A binder for this site on a bacterial putative zinc ribbon domain-containing protein had to satisfy several kinds of chemistry at once. Aromatic and aliphatic side chains lay among acidic and basic ones, across both helices and loops. Covering the oily groups meant also accommodating the charged and polar groups beside them, which are costly to strip of water without a partner.

The target sequence was: MEERKFCQCCGMPLDKPADAGTEANGSPSADYCRYCYQKGAFTAPDATMDDIIAFNLKFNAENGHPFGPQEEAEKMMRSWFPTLKRWQKA

The starting binder, a nanobody, was: DVQLVESGGGLVHPGGSLRLSCAASGRVFSLYPSGWFRQAPGKDREFVAAIDNIDLSTYYADSVQGRFTISRDNDKNSVYLQMNSLKPEDTAVYYCAAGFRPDQLFTPEGPSYWGRGTQVTVSS

Co-folded model of the target and the binder:
């Protein structure tokens, strides 16, 4: 319980059971949050990594910058997101 | 980026029905809950209905409960408002809106995106 996990699509922390998305059978996802992943599928299946970064930056701007200043948050996500399972190259 | 375009407004008699549609653009619309607001002449914009994007839970203003039904089709990037038993008091410009959480759609300050609006007129 000491290692923090993050949604492998949008980077949201998965701190509580309610944060997890769902697999096709309804069981909790180990990798993805409830906003990104439901019933075994991505909720925005056509979204690109850039789309998700832009979504997060808008959230950041409108909700008190929980990710820090906009430029720093963008640089962090552009460095980090390519390592997330959804955005890794096949 | 999300853009919202409403359609389906018009003139109807009291007791009539209309169905409003909101077409959303962009690849991330399914990440946002959405809803409807309205603004009558000389009044503040007010909440009408909202729908969660994940569990599809619905929320309604007391003034429309039982008469209006919000629904959503994520495959078509669309949100709908079925308006039944229309009254002259329902006359307004109706706006589609999207925000990050359903509770942000209960006040006009919460949504992140707005459509241009569609006029509904219920003539007595």

All structures and binding effects described here were predicted by computation, and none was measured experimentally. Residues are numbered sequentially along each chain, without an antibody numbering scheme.

In the starting model, the binder's first antigen-binding loop, CDR1, ran along the target from Thr43 to Phe55. CDR2 met target Tyr35 and Gln38, while CDR3 lay against the target helix bearing Phe55, Lys58, Phe59 and Glu62. Each variant was made from the current lead, initially this starting design, and compared with it.

## Variant 1: position 30

With aspartate in place of Ser30 in CDR1, the variant was predicted to be a far worse binder than the current lead. The serine had formed a hydrogen bond with the backbone of target Thr43, whereas the mutant could not be placed reliably on the target. A hydroxyl can donate a hydrogen bond and a carboxylate cannot, so aspartate may have brought an unsatisfied charge up against the backbone.

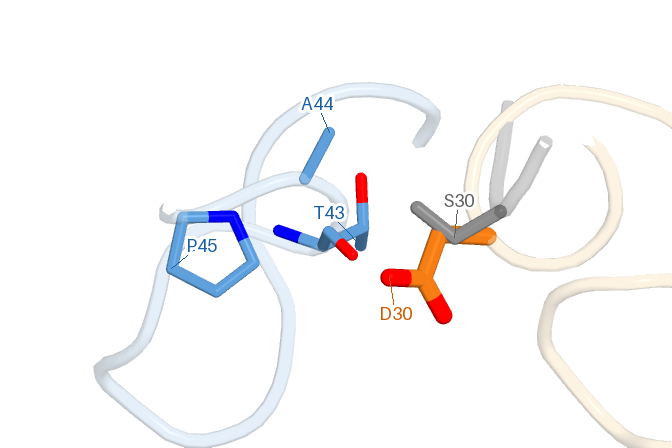
Aspartate in place of Ser30, laid onto the earlier design's pose near target Thr43, Ala44 and Pro45, with the old side chain gray, the new one orange and target residues blue. Here and below, any dashes link polar atoms that lie close in one sampled model; the text follows the consensus of the predictions, so the two can differ.

## Variant 2: positions 54 and 104

A variant with valine in place of Ile54 and lysine in place of Gln104 was set against the current lead, and its predicted binding was far inferior. Ile54 in CDR2 had packed against target Tyr35 and Gln38, and Gln104 in CDR3 had grazed target Asn63. No dependable complex emerged for the variant. One mutation trimmed a hydrophobic side chain and the other added a charge, but their effects could not be separated.

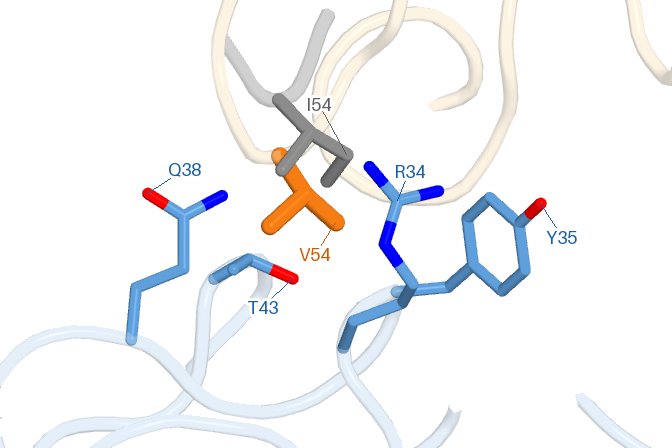
Valine in place of Ile54, near target Arg34, Tyr35, Gln38 and Thr43.

## Variant 3: positions 27 and 54

Glutamine in place of Arg27, together with histidine in place of Ile54, gave a much weaker predicted binder. Arg27 in CDR1 had rested on target Asp46, Ala47 and Asp51, forming a salt bridge with Asp51. Neutral glutamine could not supply that charge pairing, and histidine put a polar ring where isoleucine had met target Tyr35. Either change might have accounted for the uncertain binding geometry that resulted.

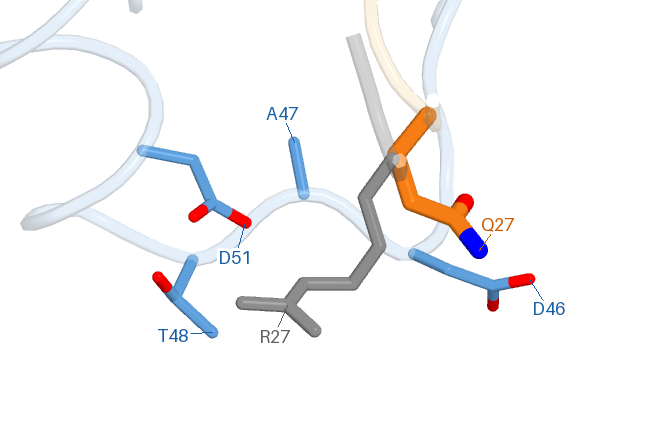
Glutamine in place of Arg27, near target Asp46, Ala47, Thr48 and Asp51.

## Variant 4: position 31

Predicted affinity after putting tryptophan in place of Leu31 was greatly reduced. This CDR1 leucine had packed against target Ala44 and Phe55. Tryptophan kept those partners, reached target Cys10, Cys36 and Ile52, and hydrogen bonded to Thr43, but binder Val28 lost its contact with target Asp51. The bulky indole may have fitted only by displacing the rest of the loop. Touching more of the target did not amount to a better fit.

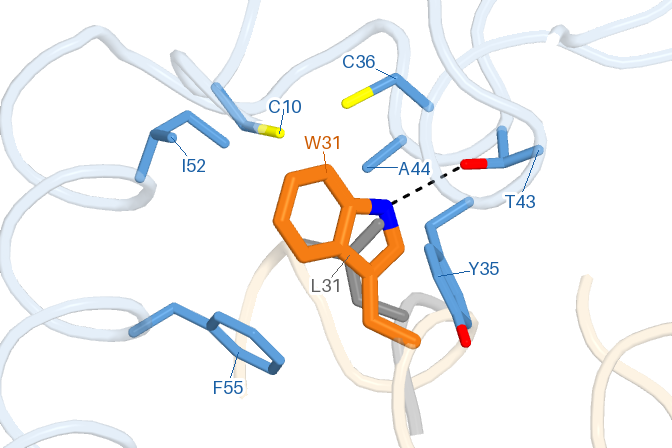
Tryptophan in place of Leu31, among target Cys10, Tyr35, Cys36, Thr43, Ala44, Ile52 and Phe55.

## Variant 5: position 31

With tyrosine in place of Leu31, the variant was predicted to be about as good a binder as the current lead. Tyrosine retained target Ala44 and Phe55 and extended to Cys36 and Ile52. This largely hydrophobic recess apparently accepted a single ring more readily than tryptophan's fused pair. The extra packing brought no clear advantage, however, and leucine stayed.

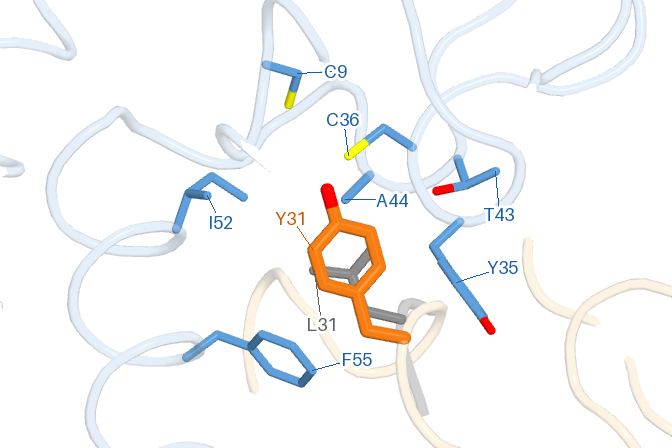
Tyrosine in place of Leu31, among target Cys9, Tyr35, Cys36, Thr43, Ala44, Ile52 and Phe55.

## Variant 6: position 57

A variant with threonine in place of Ser57 was set against the current lead, and its predicted binding was superior. Neither residue made a lasting contact with the target, so contacts did not explain the gain. Threonine's branched side chain restricts backbone motion and might have steadied CDR2. The mutation was carried forward into the new lead.

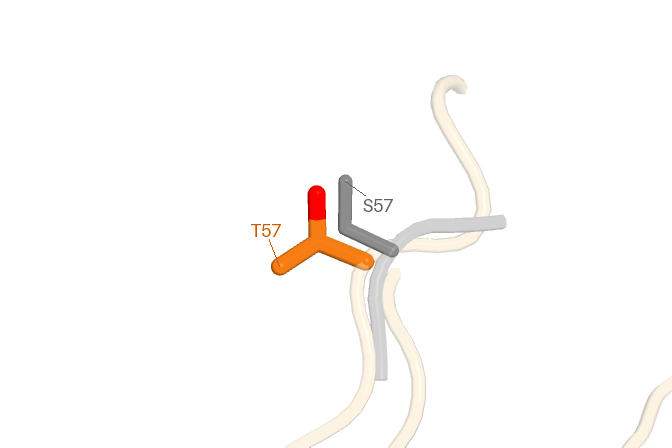
Threonine in place of Ser57, with no target residue close enough to be drawn.

## Variant 7: positions 100 and 113

Asparagine in place of Phe100, combined with phenylalanine in place of Tyr113, made a much weaker binder in the prediction. Both positions were in CDR3, where Phe100 had lain against target Phe55, Lys58 and Phe59, and Tyr113 against Lys58. The variant's position on the target was left unresolved. Exchanging a ring for a small amide at a hydrophobic patch was the more drastic change, though this pair alone could not establish the cause.

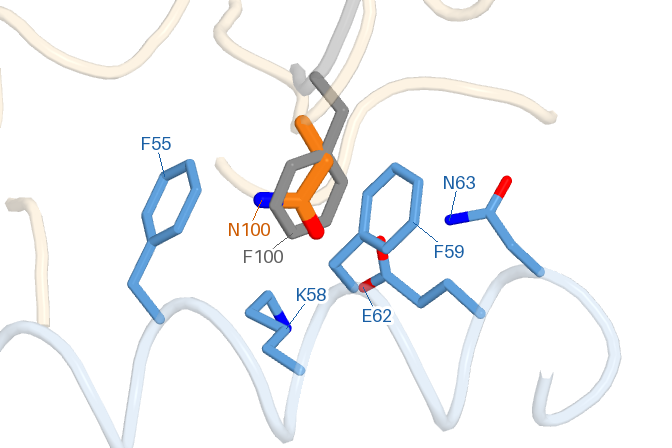
Asparagine in place of Phe100, near target Phe55, Lys58, Phe59, Glu62 and Asn63.

## Variant 8: position 30

Computed affinity fell sharply with phenylalanine in place of Ser30. In the current lead, the serine hydrogen bonded to the backbone of target Thr43 and Ala44, while the mutant yielded no trustworthy bound structure. Phenylalanine offered no hydroxyl and needed much more room. Together with the aspartate result, this suggested that the position called for a small, neutral hydrogen-bonding group.

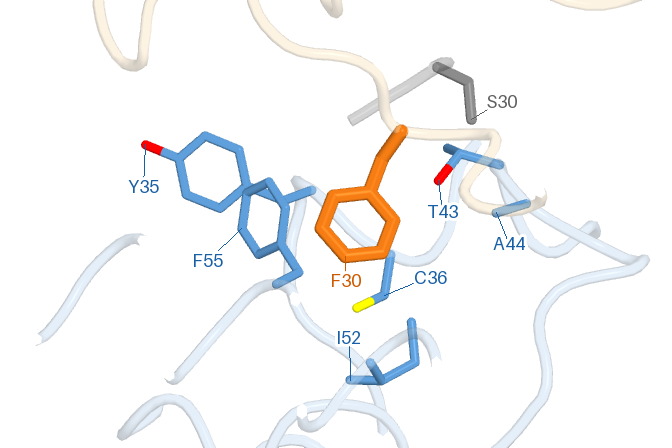
Phenylalanine in place of Ser30, near target Tyr35, Cys36, Thr43, Ala44, Ile52 and Phe55.

## Variant 9: positions 27 and 54

With lysine in place of Arg27 and threonine in place of Ile54, the variant was expected to bind far worse than the current lead. It could not be docked with any certainty. Lysine preserved the charge that had paired with target Asp51 but changed its shape and reach, while threonine made the contact with target Tyr35 and Gln38 smaller and more polar. Either mutation could have been responsible.

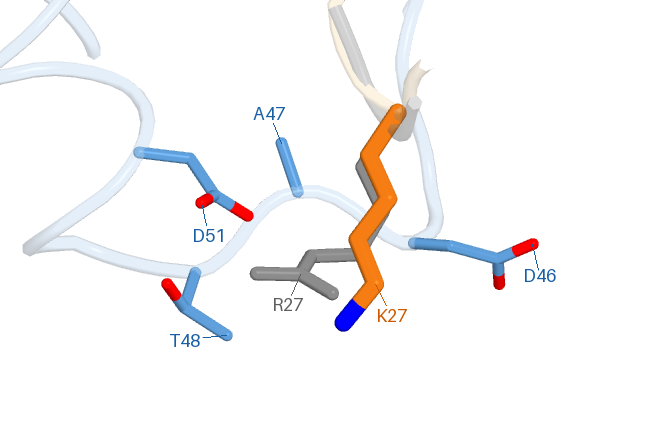
Lysine in place of Arg27, near target Asp46, Ala47, Thr48 and Asp51.

## Variant 10: position 113

A variant with phenylalanine in place of Tyr113 was compared with the current lead, and its predicted binding was essentially indistinguishable. Both rings packed against target Lys58, so the hydroxyl appeared dispensable. This also pointed to asparagine at position 100 as the likely cause of the loss in variant 7. The lead kept its tyrosine.

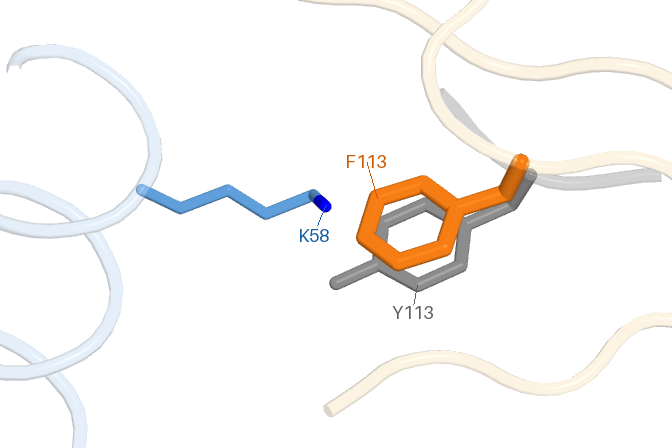
Phenylalanine in place of Tyr113, beside target Lys58.

## Variant 11: position 32

Asparagine in place of Tyr32 produced a much weaker predicted binder. This CDR1 tyrosine had packed against target Phe55, and without it the model settled on no convincing arrangement. A short polar amide probably could not replace the broad surface that the ring had presented to the phenylalanine.

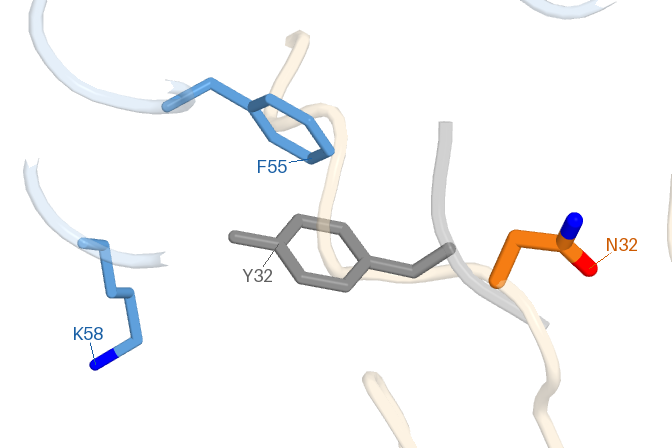
Asparagine in place of Tyr32, laid onto the earlier design's pose near target Phe55 and Lys58.

## Variant 12: positions 28 and 56

Predicted affinity with isoleucine in place of Val28 and glycine in place of Leu56 was greatly reduced. In CDR1, isoleucine kept valine's contact with target Asp51 and added Phe55. Position 56 in CDR2 had no persistent target contact before or after, so the contacts left the loss unexplained. Glycine might have loosened its loop, or isoleucine might have crowded the interface, but neither was tested alone.

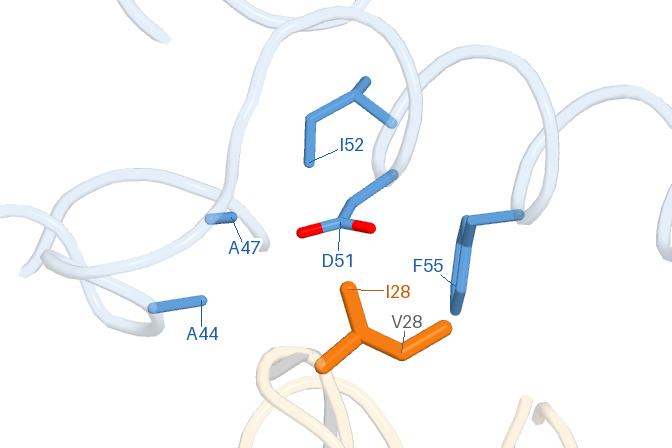
Isoleucine in place of Val28, near target Ala44, Ala47, Asp51, Ile52 and Phe55.

## Variant 13: position 27

With lysine in place of Arg27 as its only mutation, the variant was predicted to be a far worse binder than the current lead. Arginine's packing and salt bridge gave way to an ill-defined complex, and this mutation was enough to account for variant 9. Positive charge alone evidently did not suffice. Arginine's flat guanidinium group, with its longer reach and multiple hydrogen-bond donors, probably suited the surface around target Asp46 and Asp51 better than lysine's compact amine.

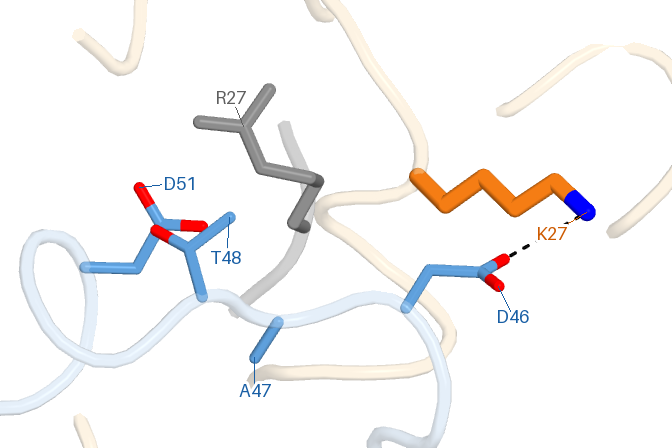
Lysine in place of Arg27, beside target Asp46, Ala47, Thr48 and Asp51.

## Variant 14: position 32

A variant with phenylalanine in place of Tyr32 was set against the current lead, and its predicted binding was inferior. The ring still packed against target Phe55, which may explain why the loss was smaller than with asparagine. The contacts did not reveal what the hydroxyl had contributed. The same exchange had been harmless at position 113, so its cost depended on the surroundings.

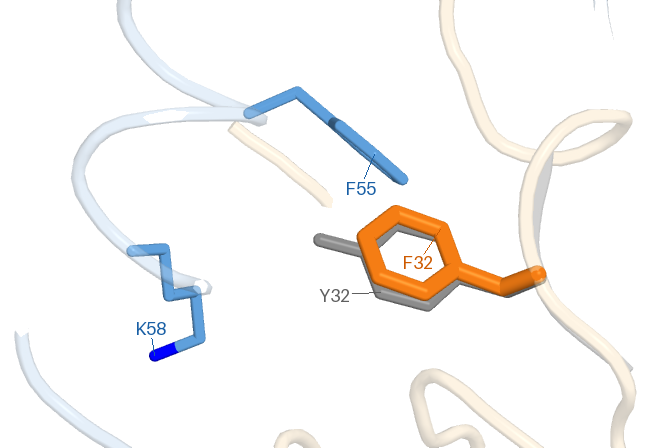
Phenylalanine in place of Tyr32, near target Phe55 and Lys58.

## Variant 15: position 31

Arginine in place of Leu31 made the nanobody a much weaker binder by prediction. Leucine had nestled against target Ala44 and Phe55, but no credible binding mode was found with arginine. Burying a charge in that recess was probably costly. Across its variants, the position seemed to prefer an uncharged side chain no larger than tyrosine.

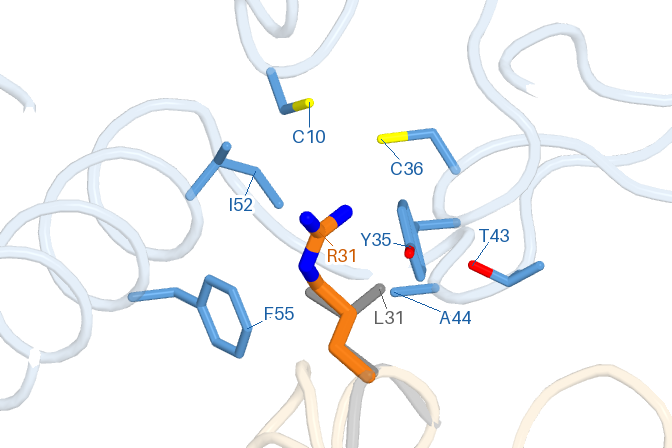
Arginine in place of Leu31, among target Cys10, Tyr35, Cys36, Thr43, Ala44, Ile52 and Phe55.

## Variant 16: positions 53 and 54

Predicted affinity with glutamine in place of Asn53 and valine in place of Ile54 was improved. Asn53 had made no stable target contact, whereas the longer glutamine just reached target Tyr35. Valine packed against target Arg34 and Tyr35 where isoleucine had met Tyr35 and Gln38, and binder Leu31 lost its contact with target Ala44. CDR2 may have settled more comfortably around Tyr35, although neither mutation could be credited alone.

Both were carried forward. Valine had also appeared in variant 2, which now cast suspicion on the lysine at position 104, though the backgrounds differed.

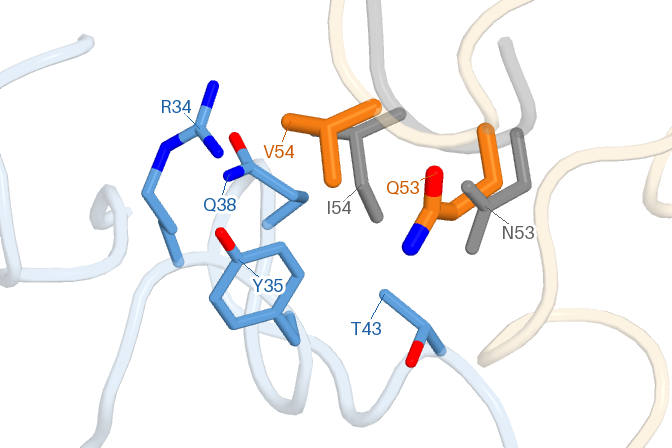
Valine in place of Ile54 and glutamine in place of Asn53, near target Arg34, Tyr35, Gln38 and Thr43.

## Variant 17: position 33

With serine in place of Pro33, the variant was predicted to be a better binder than the current lead. Neither residue at this CDR1 position held a contact with the target. Elsewhere, binder Gln53 now packed properly against target Tyr35, and binder Phe100 reached target Glu62. Removing proline's backbone constraint may have let the neighboring loops adjust. Serine joined the lead.

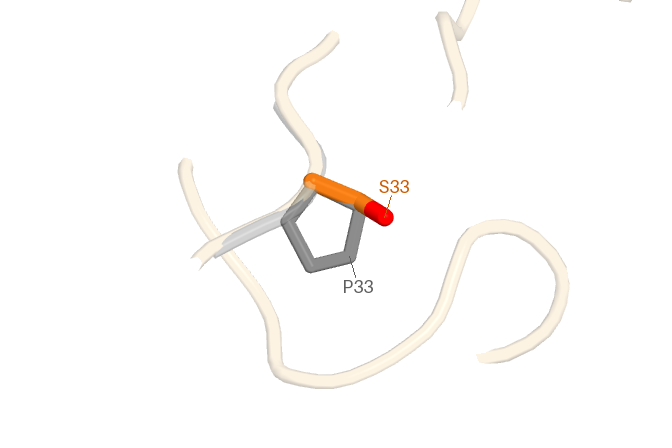
Serine in place of Pro33, with no target residue near enough to be shown.

## Variant 18: position 100

A variant with tyrosine in place of Phe100 was compared with the current lead, and its computed binding was about the same. The ring kept target Phe55, Phe59 and Glu62 but lost Lys58, while forming hydrogen bonds with Glu62 and the Phe59 backbone. Elsewhere, binder Ser30 and Arg101 gained hydrogen bonds to target Thr43 and Tyr35, respectively, and binder Val54 reached target Gln38. New hydrogen bonds must repay the cost of shedding water, and these may only have broken even. Phenylalanine was retained.

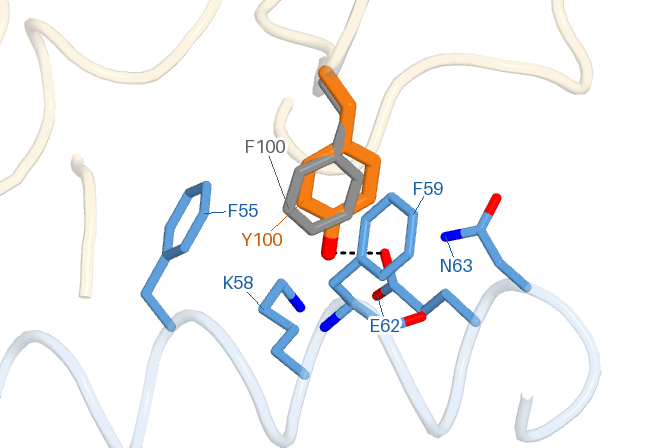
Tyrosine in place of Phe100, near target Phe55, Lys58, Phe59, Glu62 and Asn63.

## Variant 19: position 112

Lysine in place of Ser112 gave a much weaker predicted binder. In CDR3, serine's hydrogen bond to target Glu62 was replaced by packing and a salt bridge with the same residue. Binder Asp55 also gained a salt bridge with target Arg34, and binder Ser30 a hydrogen bond to target Thr43. However, binder Gln104 lost a hydrogen bond to target Asn63, and binder Tyr113 came away from target Lys58. The long lysine may have reached its partner at the expense of the fit of CDR3 as a whole.

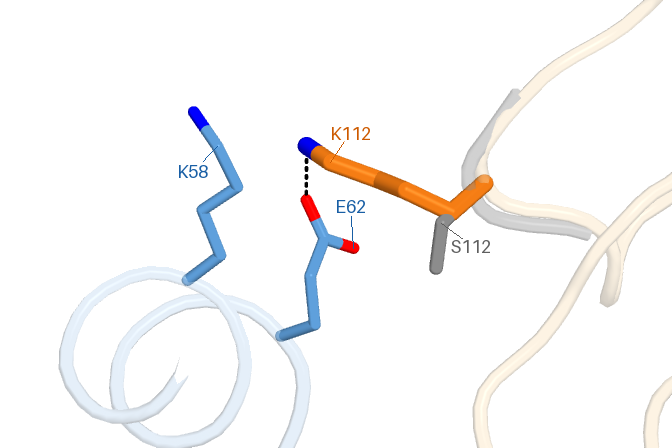
Lysine in place of Ser112, near target Lys58 and Glu62.

## The resulting design

The best design overall was variant 17, which carried serine in place of Pro33, glutamine in place of Asn53, valine in place of Ile54 and threonine in place of Ser57. It was predicted to bind far better than the starting nanobody, and its interface was modelled with confidence.

Its sequence was: DVQLVESGGGLVHPGGSLRLSCAASGRVFSLYSSGWFRQAPGKDREFVAAIDQVDLTTYYADSVQGRFTISRDNDKNSVYLQMNSLKPEDTAVYYCAAGFRPDQLFTPEGPSYWGRGTQVTVSS

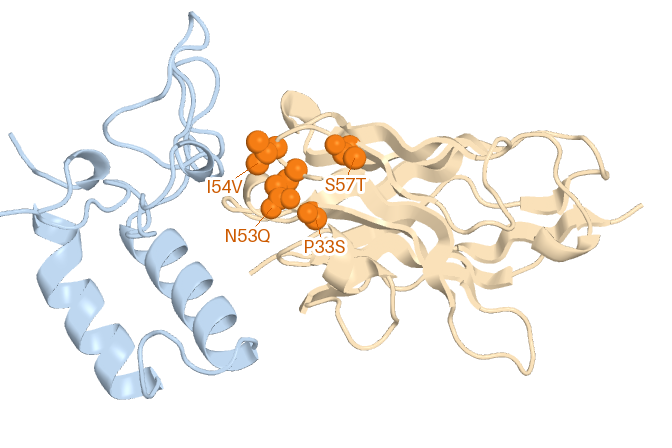
The whole final complex, with the target pale blue, the binder pale orange and the side chains that differ from the start shown as orange spheres.

## What the target wanted from a binder

The predictions favored hydrophobic cover for target Phe55, supplied by binder Leu31, Tyr32 and Phe100. Position 31, which also met target Tyr35 in the final model, accepted leucine or tyrosine, and position 32 did best with tyrosine. Position 100, which reached target Lys58, Phe59 and Glu62 as well, took either phenylalanine or tyrosine, as did position 113 against target Lys58.

Around that center, the favored polar contacts were specific in shape. Binder Arg27 paired with target Asp51, with binder Val28 packed alongside. Small serines at positions 30 and 112 hydrogen bonded to the target's Thr43 backbone and to Glu62, respectively, and binder Gln104 to target Asn63. The predicted gains came from glutamine and valine together at positions 53 and 54, beside target Tyr35 and Arg34, and from small hydroxyl-bearing residues at positions 33 and 57 that probably acted through loop shape.

The predictions disfavored lysine at position 27 or 112, aspartate or phenylalanine at 30, tryptophan or arginine at 31, and asparagine at 32 and probably at 100. An added contact or salt bridge was no reason in itself to keep a mutation, particularly when neighboring residues lost their hold on the target.